# A nanobody against WD repeat domain 61

The binder, a 113-residue nanobody, covers a stretch of β-strands and adjoining loops on WD repeat domain 61. This surface mixes valines, isoleucines and a tryptophan with polar and charged side chains. All structures and outcomes here are model predictions, and none comes from an experiment.

Target sequence: MDVKLRQHANLIGTLSGHGSWVLSVDCSPDNTHFVSCSSDKTVKVWEIASKECIHTFNEHLDQVWCAKYNHNGSKVVSVSDDRTINIYDCPT

Starting nanobody: QVQLQESGGGLVQPGGSLRLSCAASGTTFSDFIVGWYRQAPGKERELVASIVDGRYILYAESVEGRFTISRDNVKNTLYLQMNSLKPEDTAMYYCRDFLYDSWGQGTQVTVSS

Structure prediction before any mutation:
Amino acid sequence: MDVKLRQHANLIGTLSGHGSWVLSVDCSPDNTHFVSCSSDKTVKVWEIASKECIHTFNEHLDQVWCAKYNHNGSKVVSVSDDRTINIYDCPT
Amino acid sequence: QVQLQESGGGLVQPGGSLRLSCAASGTTFSDFIVGWYRQAPGKERELVASIVDGRYILYAESVEGRFTISRDNVKNTLYLQMNSLKPEDTAMYYCRDFLYDSWGQGTQVTVSS
């Protein structure tokens, strides 16, 4: 029987930089980075340890509502209301 | 690592229909993004249809209302039902699972009278 307990988590940082709503996030498979995507039409890559935005992709022409890493973290794939799917090589 | 095999292409007259299939092996199709691209001679590959997060469907404007993407998770197969085919739909059609950096070999669709 699973006992319903409150899970304890520690906030380790707040990362700002998107100019509008953040619509999706995804952690890299090695847990060193994550991507975010936004109504501001961008996809951003963040380094967790430094809490820095290390890259911004500005290629979409409308809001970006999905961004995720592929299985080994070599690519990021994004989906936008501009009816396109973009594939990016991951910066490091 | 997923291996993808497209089938169901062929020669069809304008206004006709075809159903393309894409069988996956090695692993199952992901719930990430799966879809169909096509490439006409001398053109870039273009997105035709996709299923995002296992539920949201995106179509290219040129095929909306005529093509239907679906998947059968029991058979591990992705489908593209193509109705009201036009000569402009002539292309090699490829399936893709975006979680893996992989393509199928393609299946040729030719629409000609």

Numbering runs sequentially along each chain, without an antibody numbering scheme. Edits are always to the binder, and the starting design is the first lead.

## Step 1

In our computational screen, p.Asp53Gly/p.Arg55His/p.Phe98Asp is predicted to weaken binding greatly. No reliable pose emerges. In the lead, CDR2's Asp53 forms a salt bridge with target Lys68, Arg55 has no steady partner, and CDR3's Phe98 rests on target Val77, Ile85 and Ile87. Placing a carboxylate on that hydrophobic patch is a likely cost.

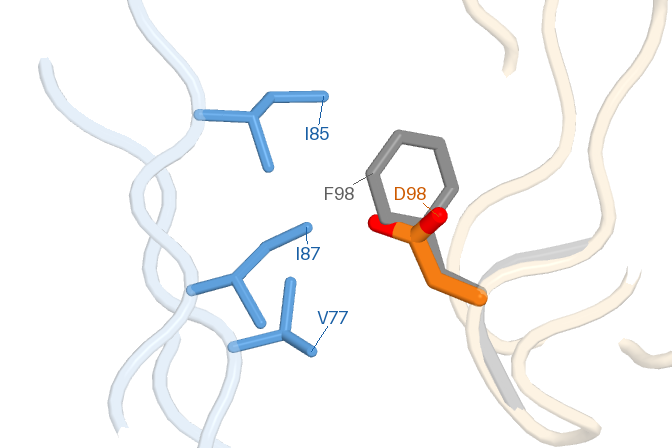
p.Phe98Asp overlaid on the lead's pose by target Val77, Ile85 and Ile87, with the old side chain gray, the new one orange and target residues blue. In every panel, a dashed line is a polar contact in that particular model; the text follows the consensus of the predictions, so the two can differ.

## Step 2

Engineered into the current lead, p.Leu58Gln/p.Phe98Ala is expected to loosen binding severely. The model cannot place this variant with confidence. CDR2's Leu58, which lies against target Arg83, turns polar, while position 98 loses its ring. Both edits remove nonpolar surface, and either could be responsible.

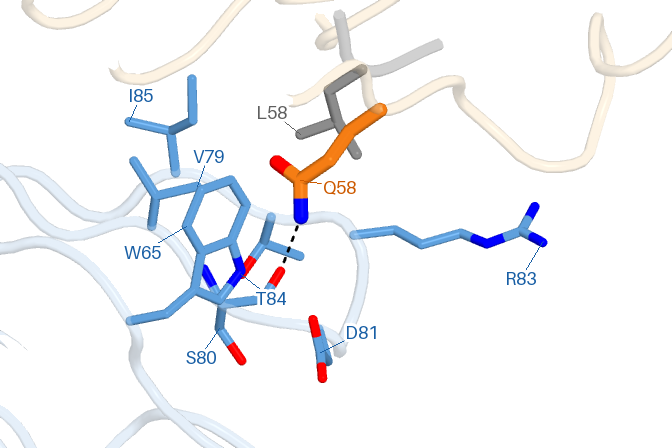
p.Leu58Gln near target Val79, Arg83 and Ile85.

## Step 3

With p.Ser50Lys/p.Leu58Met/p.Leu99Pro, the modelled association deteriorates sharply. Again the pose is uncertain. CDR3's Leu99 hydrogen-bonds to target His71 through its backbone, which proline would constrain and deprive of its amide hydrogen. Lysine also brings bulk and charge to CDR2, where Ser50 only grazes target Ile85.

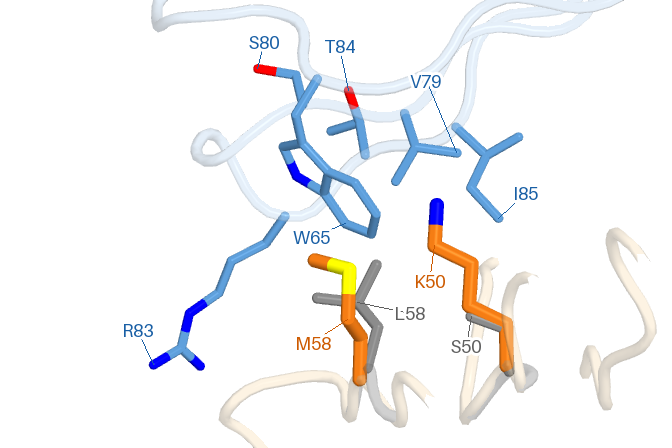
p.Ser50Lys/p.Leu58Met overlaid on the lead's pose near target Val79, Arg83 and Ile85.

## Step 4

The screen predicts that p.Ile33Ala/p.Phe98Tyr/p.Leu99Asp strengthens binding, and this becomes the current lead. Asp99 stays against target Asn70 and His71 and now hydrogen-bonds to both through its side chain, plausibly suiting this polar loop better than leucine. Tyr98 keeps only target Ile87, and CDR1's Ala33 just brushes target Val77. Binder Phe32 spreads onto target Tyr69, Asn70 and Lys75, while binder Val52 leaves target Trp65.

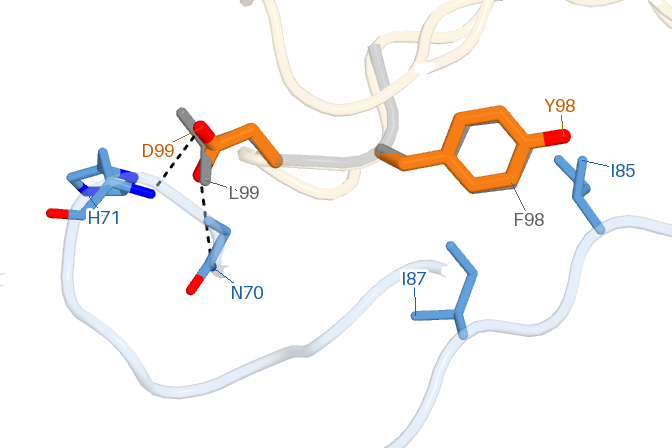
p.Leu99Asp/p.Phe98Tyr by target Asn70, His71, Ile85 and Ile87, with the old binder overlaid on the new pose.

## Step 5

Built into the current lead, p.Tyr98Phe/p.Asp99Leu is predicted to loosen binding greatly. No dependable pose remains. This is the starting design plus Ala33, so the alanine alone does not account for the previous gain. The CDR3 pair evidently matters, perhaps through Asp99's hydrogen bonds.

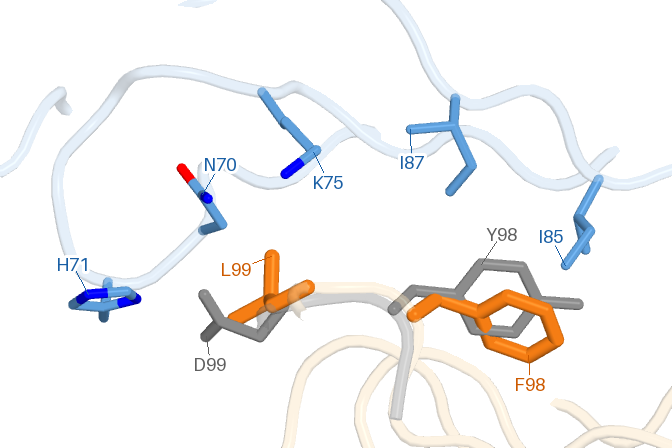
p.Asp99Leu/p.Tyr98Phe overlaid on the lead's pose by target Asn70, His71 and Ile87.

## Step 6

With p.Phe32Met/p.Asp53Pro/p.Tyr100Lys, the computed association falls off steeply. The binder has no convincing placement. Phe32 normally touches target Lys68 to Asn70, Lys75 to Val77, and Ile87, a spread that flexible methionine may not match. The edits also remove Asp53's salt bridge and the Tyr100 ring that leans on target His71, so the cause is unresolved.

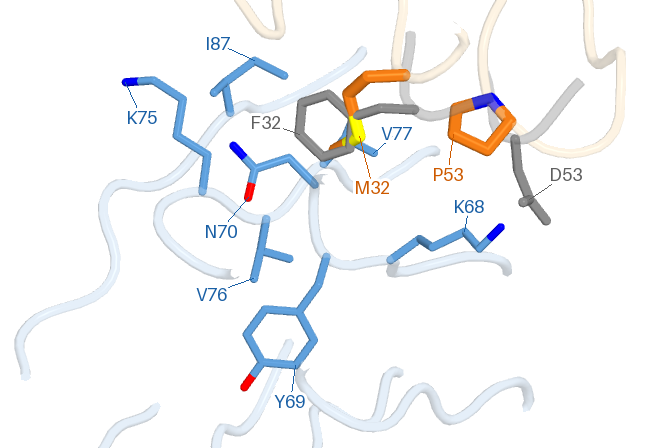
p.Phe32Met/p.Asp53Pro near target Lys68, Tyr69, Lys75 and Val77.

## Step 7

In the screen, p.Asp53Gly/p.Arg55His is predicted to strengthen binding, and both edits are carried forward. Gly53 gives up the salt bridge and only skims target Cys66 and Lys68, while His55 comes lightly against target Cys66. These contacts do not explain the gain, although glycine may relax the loop. The same pair appears in step 1, which points to Asp98 as the trouble there.

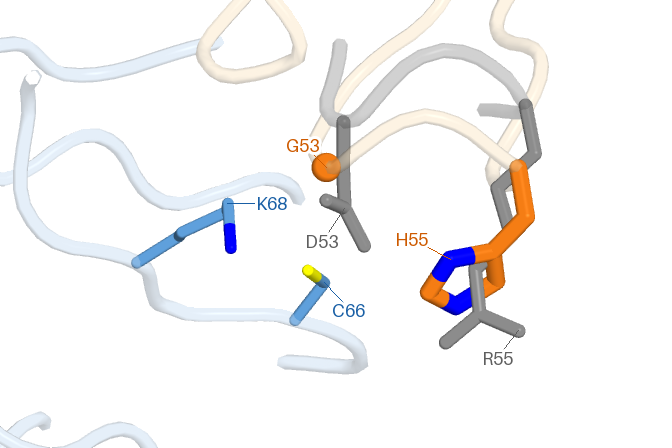
p.Asp53Gly/p.Arg55His beside target Cys66 and Lys68.

## Step 8

Introduced into the current lead, p.Gly53Tyr/p.Tyr56Val/p.Tyr98Leu is expected to loosen binding markedly. Tyr53 adds packing on target Cys66, Lys68 and Val77, and Leu98 retains target Ile87. In CDR2, however, Val56 loses target Trp65 and scarcely reaches Val79, both of which the tyrosine covered. Binder Phe32 and Val52 also shed contacts, suggesting that the new ring does not repay the disruption.

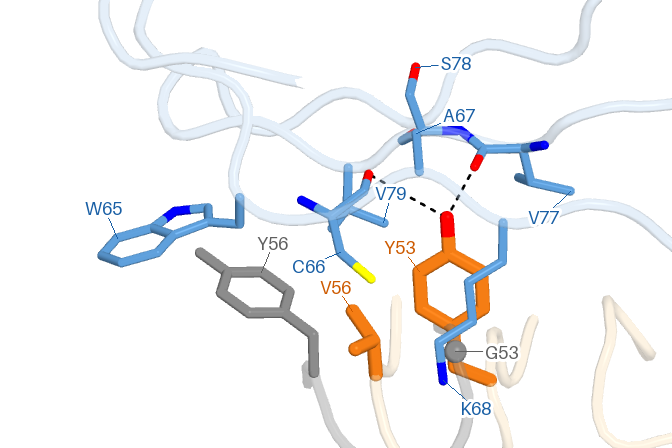
p.Gly53Tyr/p.Tyr56Val near target Trp65, Cys66, Lys68, Val77 and Val79.

## Step 9

With p.Gly53Asp/p.Asp99Met, the predicted association is far poorer. The model settles on no clear pose. Earlier leads dock with Asp53, so suspicion falls on Met99, which cannot reproduce the carboxylate's hydrogen bonds to target His71.

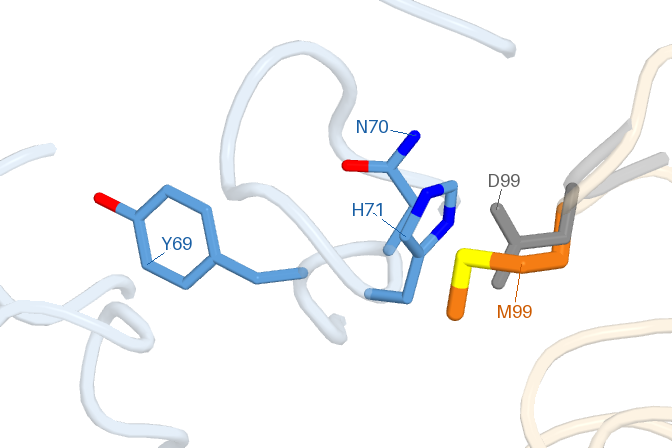
p.Asp99Met overlaid on the lead's pose by target Tyr69, Asn70 and His71.

## Step 10

Our screen predicts much weaker binding for p.Phe32Glu/p.His55Met. Glu32 keeps only target Lys68 from the ring's broad footprint, and Met55 has no lasting contact. Binder Asp99 trades a side-chain hydrogen bond to target His71 for a backbone one, and binder Asp101 loses its salt bridge with target Lys75. The missing aromatic packing is the likeliest cause.

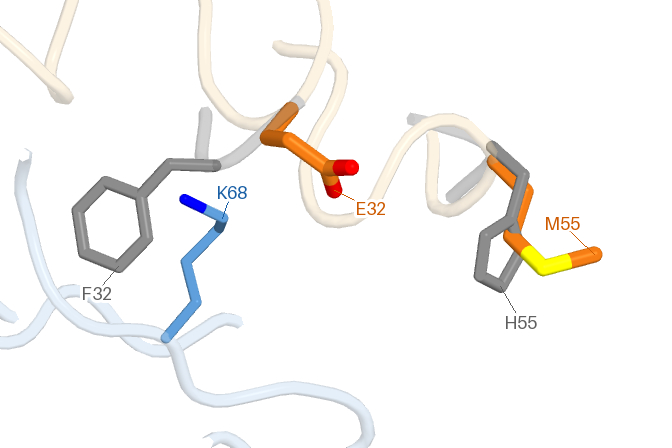
p.Phe32Glu/p.His55Met with target Lys68, the old binder overlaid on the new pose.

## Step 11

Engineered into the current lead, p.Phe32Tyr/p.Asp101Glu is predicted to roughly preserve binding, and the lead stays as it is. Tyr32 keeps all of phenylalanine's partners except target Ile87, consistent with a site that suits an aromatic ring. In CDR3, Glu101 only grazes target Lys75, so that salt bridge looks dispensable.

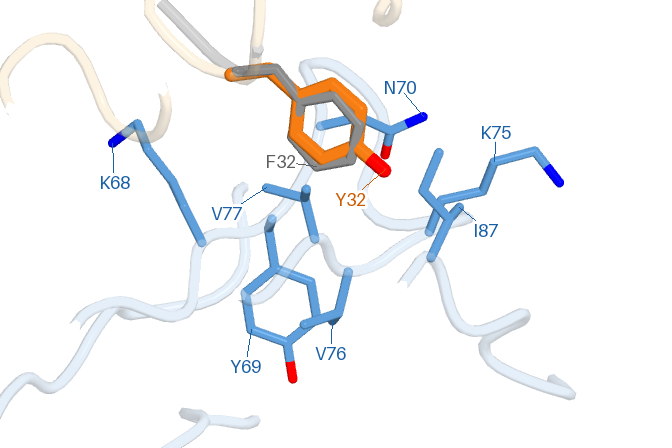
p.Phe32Tyr among target Lys68, Tyr69, Asn70, Lys75, Val76, Val77 and Ile87.

## Step 12

With p.Ala33Leu/p.Val34Thr/p.Tyr98Phe, the modelled association improves, giving a new current lead. Leu33 reaches target Val77, Ile85 and Ile87, filling a hydrophobic patch that alanine hardly touched, and probably supplies the gain. Phe98 stays on target Ile87, and CDR1's Thr34 makes no steady contact. Binder Phe32 releases target Lys68 and Ile87, and binder Tyr100 leaves target His71.

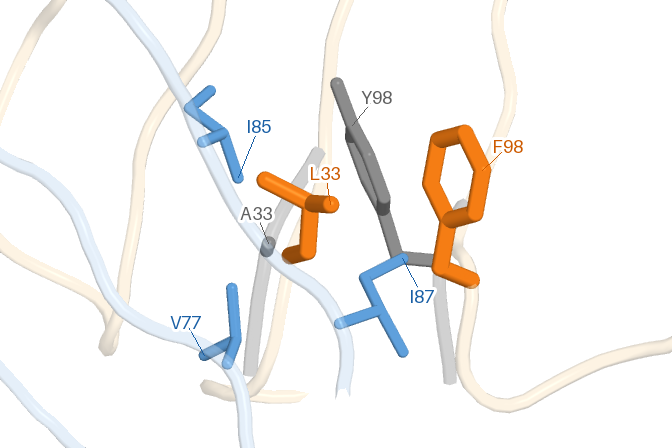
p.Ala33Leu/p.Tyr98Phe against target Val77, Ile85 and Ile87.

## Step 13

In the screen, p.Leu33Phe/p.Ile57Thr/p.Tyr100Asp is predicted to weaken binding. Phe33 meets the same three target residues as leucine, and positions 57 and 100 have no steady partners before or after. The contacts leave the loss unexplained, though the larger ring may fit less comfortably.

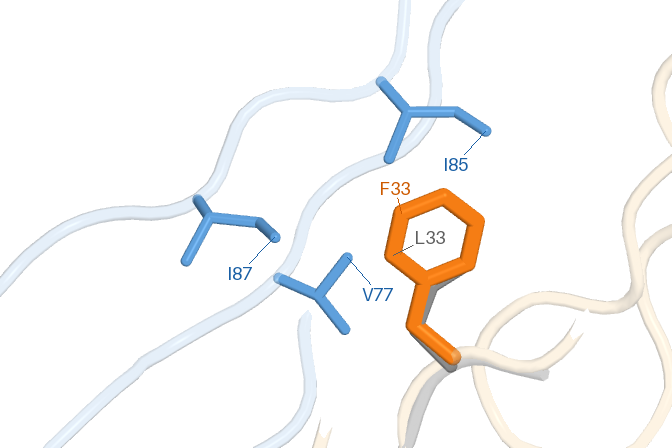
p.Leu33Phe against target Val77, Ile85 and Ile87.

## Step 14

Placed in the current lead, p.Val52Leu/p.Leu58Val/p.Asp99Tyr is expected to loosen binding greatly. Leu52 gains target Cys66 but leaves Val77 and Ile85, and the shorter Val58 loses target Val79 and Arg83. Tyr99 hydrogen-bonds to target His71 only through its backbone, and binder Phe32 slips off target Lys75 and Val76. Poorer CDR2 packing and the lost carboxylate may both contribute.

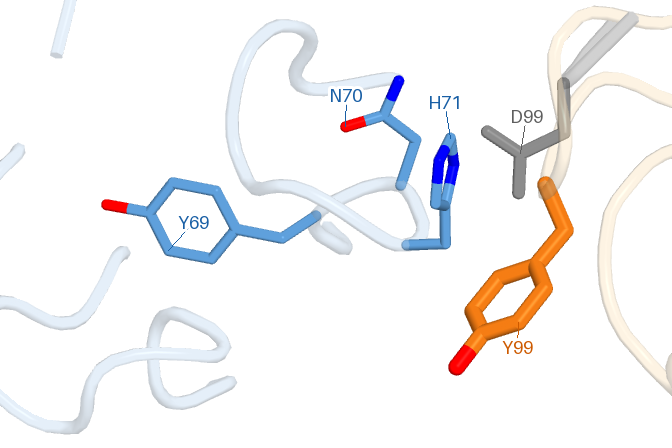
p.Asp99Tyr beside target Tyr69, Asn70 and His71.

## Step 15

With p.Val52Tyr/p.Gly53Glu/p.Asp99Ile, the computed association worsens sharply. The pose shifts: Tyr52 leaves target Val77 and Ile85, Glu53 finds no partner, and Ile99 moves onto target Lys68, keeping one backbone hydrogen bond to target His71. Binder Asp31 gains a salt bridge with target Lys68, but binder Phe32 loses target Tyr69, Asn70 and Lys75. Bulk at 52 and the loss of Asp99 could each unseat the binder.

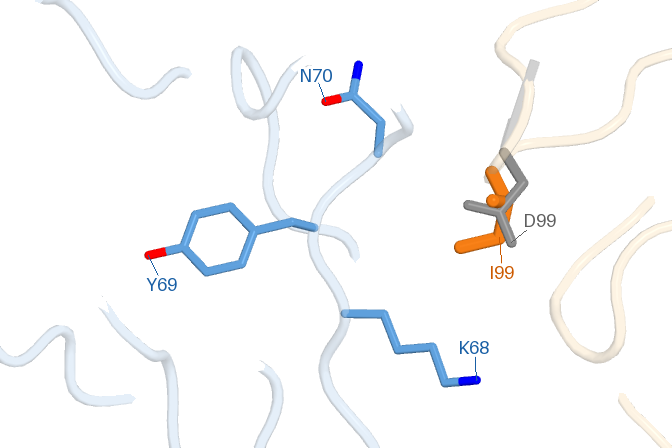
p.Asp99Ile near target Lys68, Tyr69 and Asn70, with the old binder overlaid on the new pose.

## Step 16

The screen predicts that p.Ser50Asp/p.Val52Ile weakens binding. Ile52 keeps valine's contacts with target Val77, Val79 and Ile85, while Asp50 presses on target Ile85, which serine only brushed. A charge against that nonpolar side chain is a plausible penalty, though crowding by isoleucine is possible too.

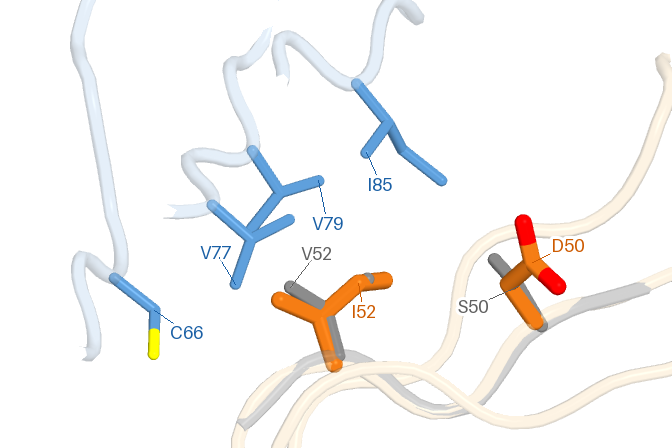
p.Val52Ile/p.Ser50Asp near target Cys66, Val77, Val79 and Ile85.

## Step 17

Engineered into the current lead, p.Tyr56Trp/p.Tyr59Lys/p.Phe98Ile is predicted to loosen binding. Trp56 retains target Trp65 and Val79 and adds Cys66, while CDR2's Lys59 preserves the backbone hydrogen bond to target Arg83. Ile98 hardly reaches target Ile87, making the lost ring the most visible cost.

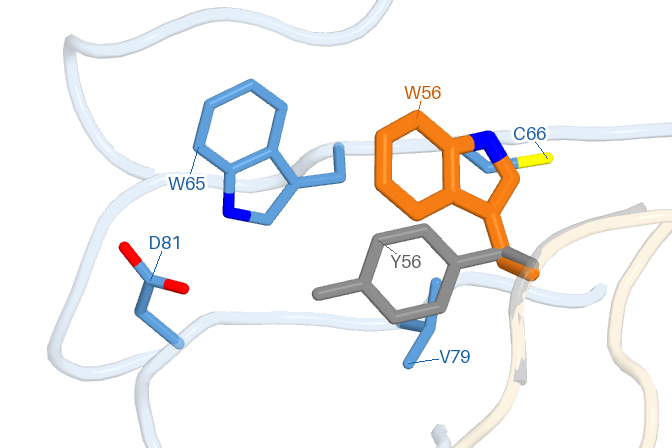
p.Tyr56Trp near target Trp65, Cys66, Val79 and Asp81.

## Step 18

With p.Leu33Asp/p.Leu58Ile, the modelled association deteriorates greatly. Ile58 keeps leucine's partners and adds target Thr84. Asp33 abandons the hydrophobic patch for a salt bridge with target Lys68, and binder Phe32 loses target Tyr69, Asn70 and Lys75. The new ion pair apparently cannot replace that packing.

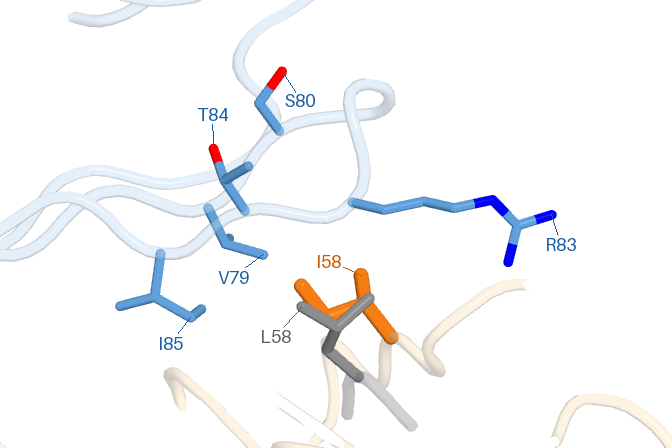
p.Leu58Ile among target Val79, Arg83, Thr84 and Ile85.

## The resulting design

The best design is the lead from step 12, which differs from the start by p.Ile33Leu/p.Val34Thr/p.Asp53Gly/p.Arg55His/p.Leu99Asp. It is predicted to bind far better than the starting nanobody, with moderate confidence in the interface.

Final sequence: QVQLQESGGGLVQPGGSLRLSCAASGTTFSDFLTGWYRQAPGKERELVASIVGGHYILYAESVEGRFTISRDNVKNTLYLQMNSLKPEDTAMYYCRDFDYDSWGQGTQVTVSS

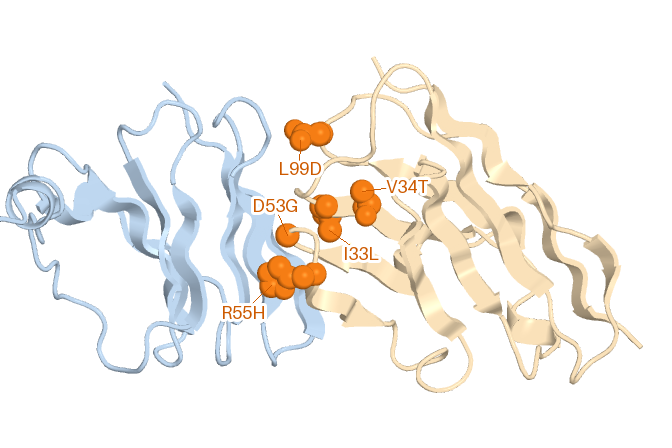
The whole final complex, with the target pale blue, the binder pale orange and side chains that differ from the start as orange spheres.

## What the predictions favor

The predictions favor nonpolar cover over target Val77, Val79, Ile85 and Ile87, supplied by binder Leu33, Val52, Leu58 and an aromatic ring at 98. Binder position 32 suits phenylalanine or tyrosine, lying across target Tyr69, Asn70 and Lys75 to Val77, while binder Tyr56 covers target Trp65.

At the polar edges, they favor binder Asp99 against target Asn70 and His71, and Gly53 together with His55. Target Arg83 is held by the backbone of binder Tyr59 and by framework Glu61 and Glu64, the last through a salt bridge.

They disfavor carboxylates at binder positions 32, 33, 50 and 98, extra bulk at 52, replacing Asp99, and trading packing for a salt bridge to target Lys68. Because every step combines edits, these preferences for single positions remain inferences.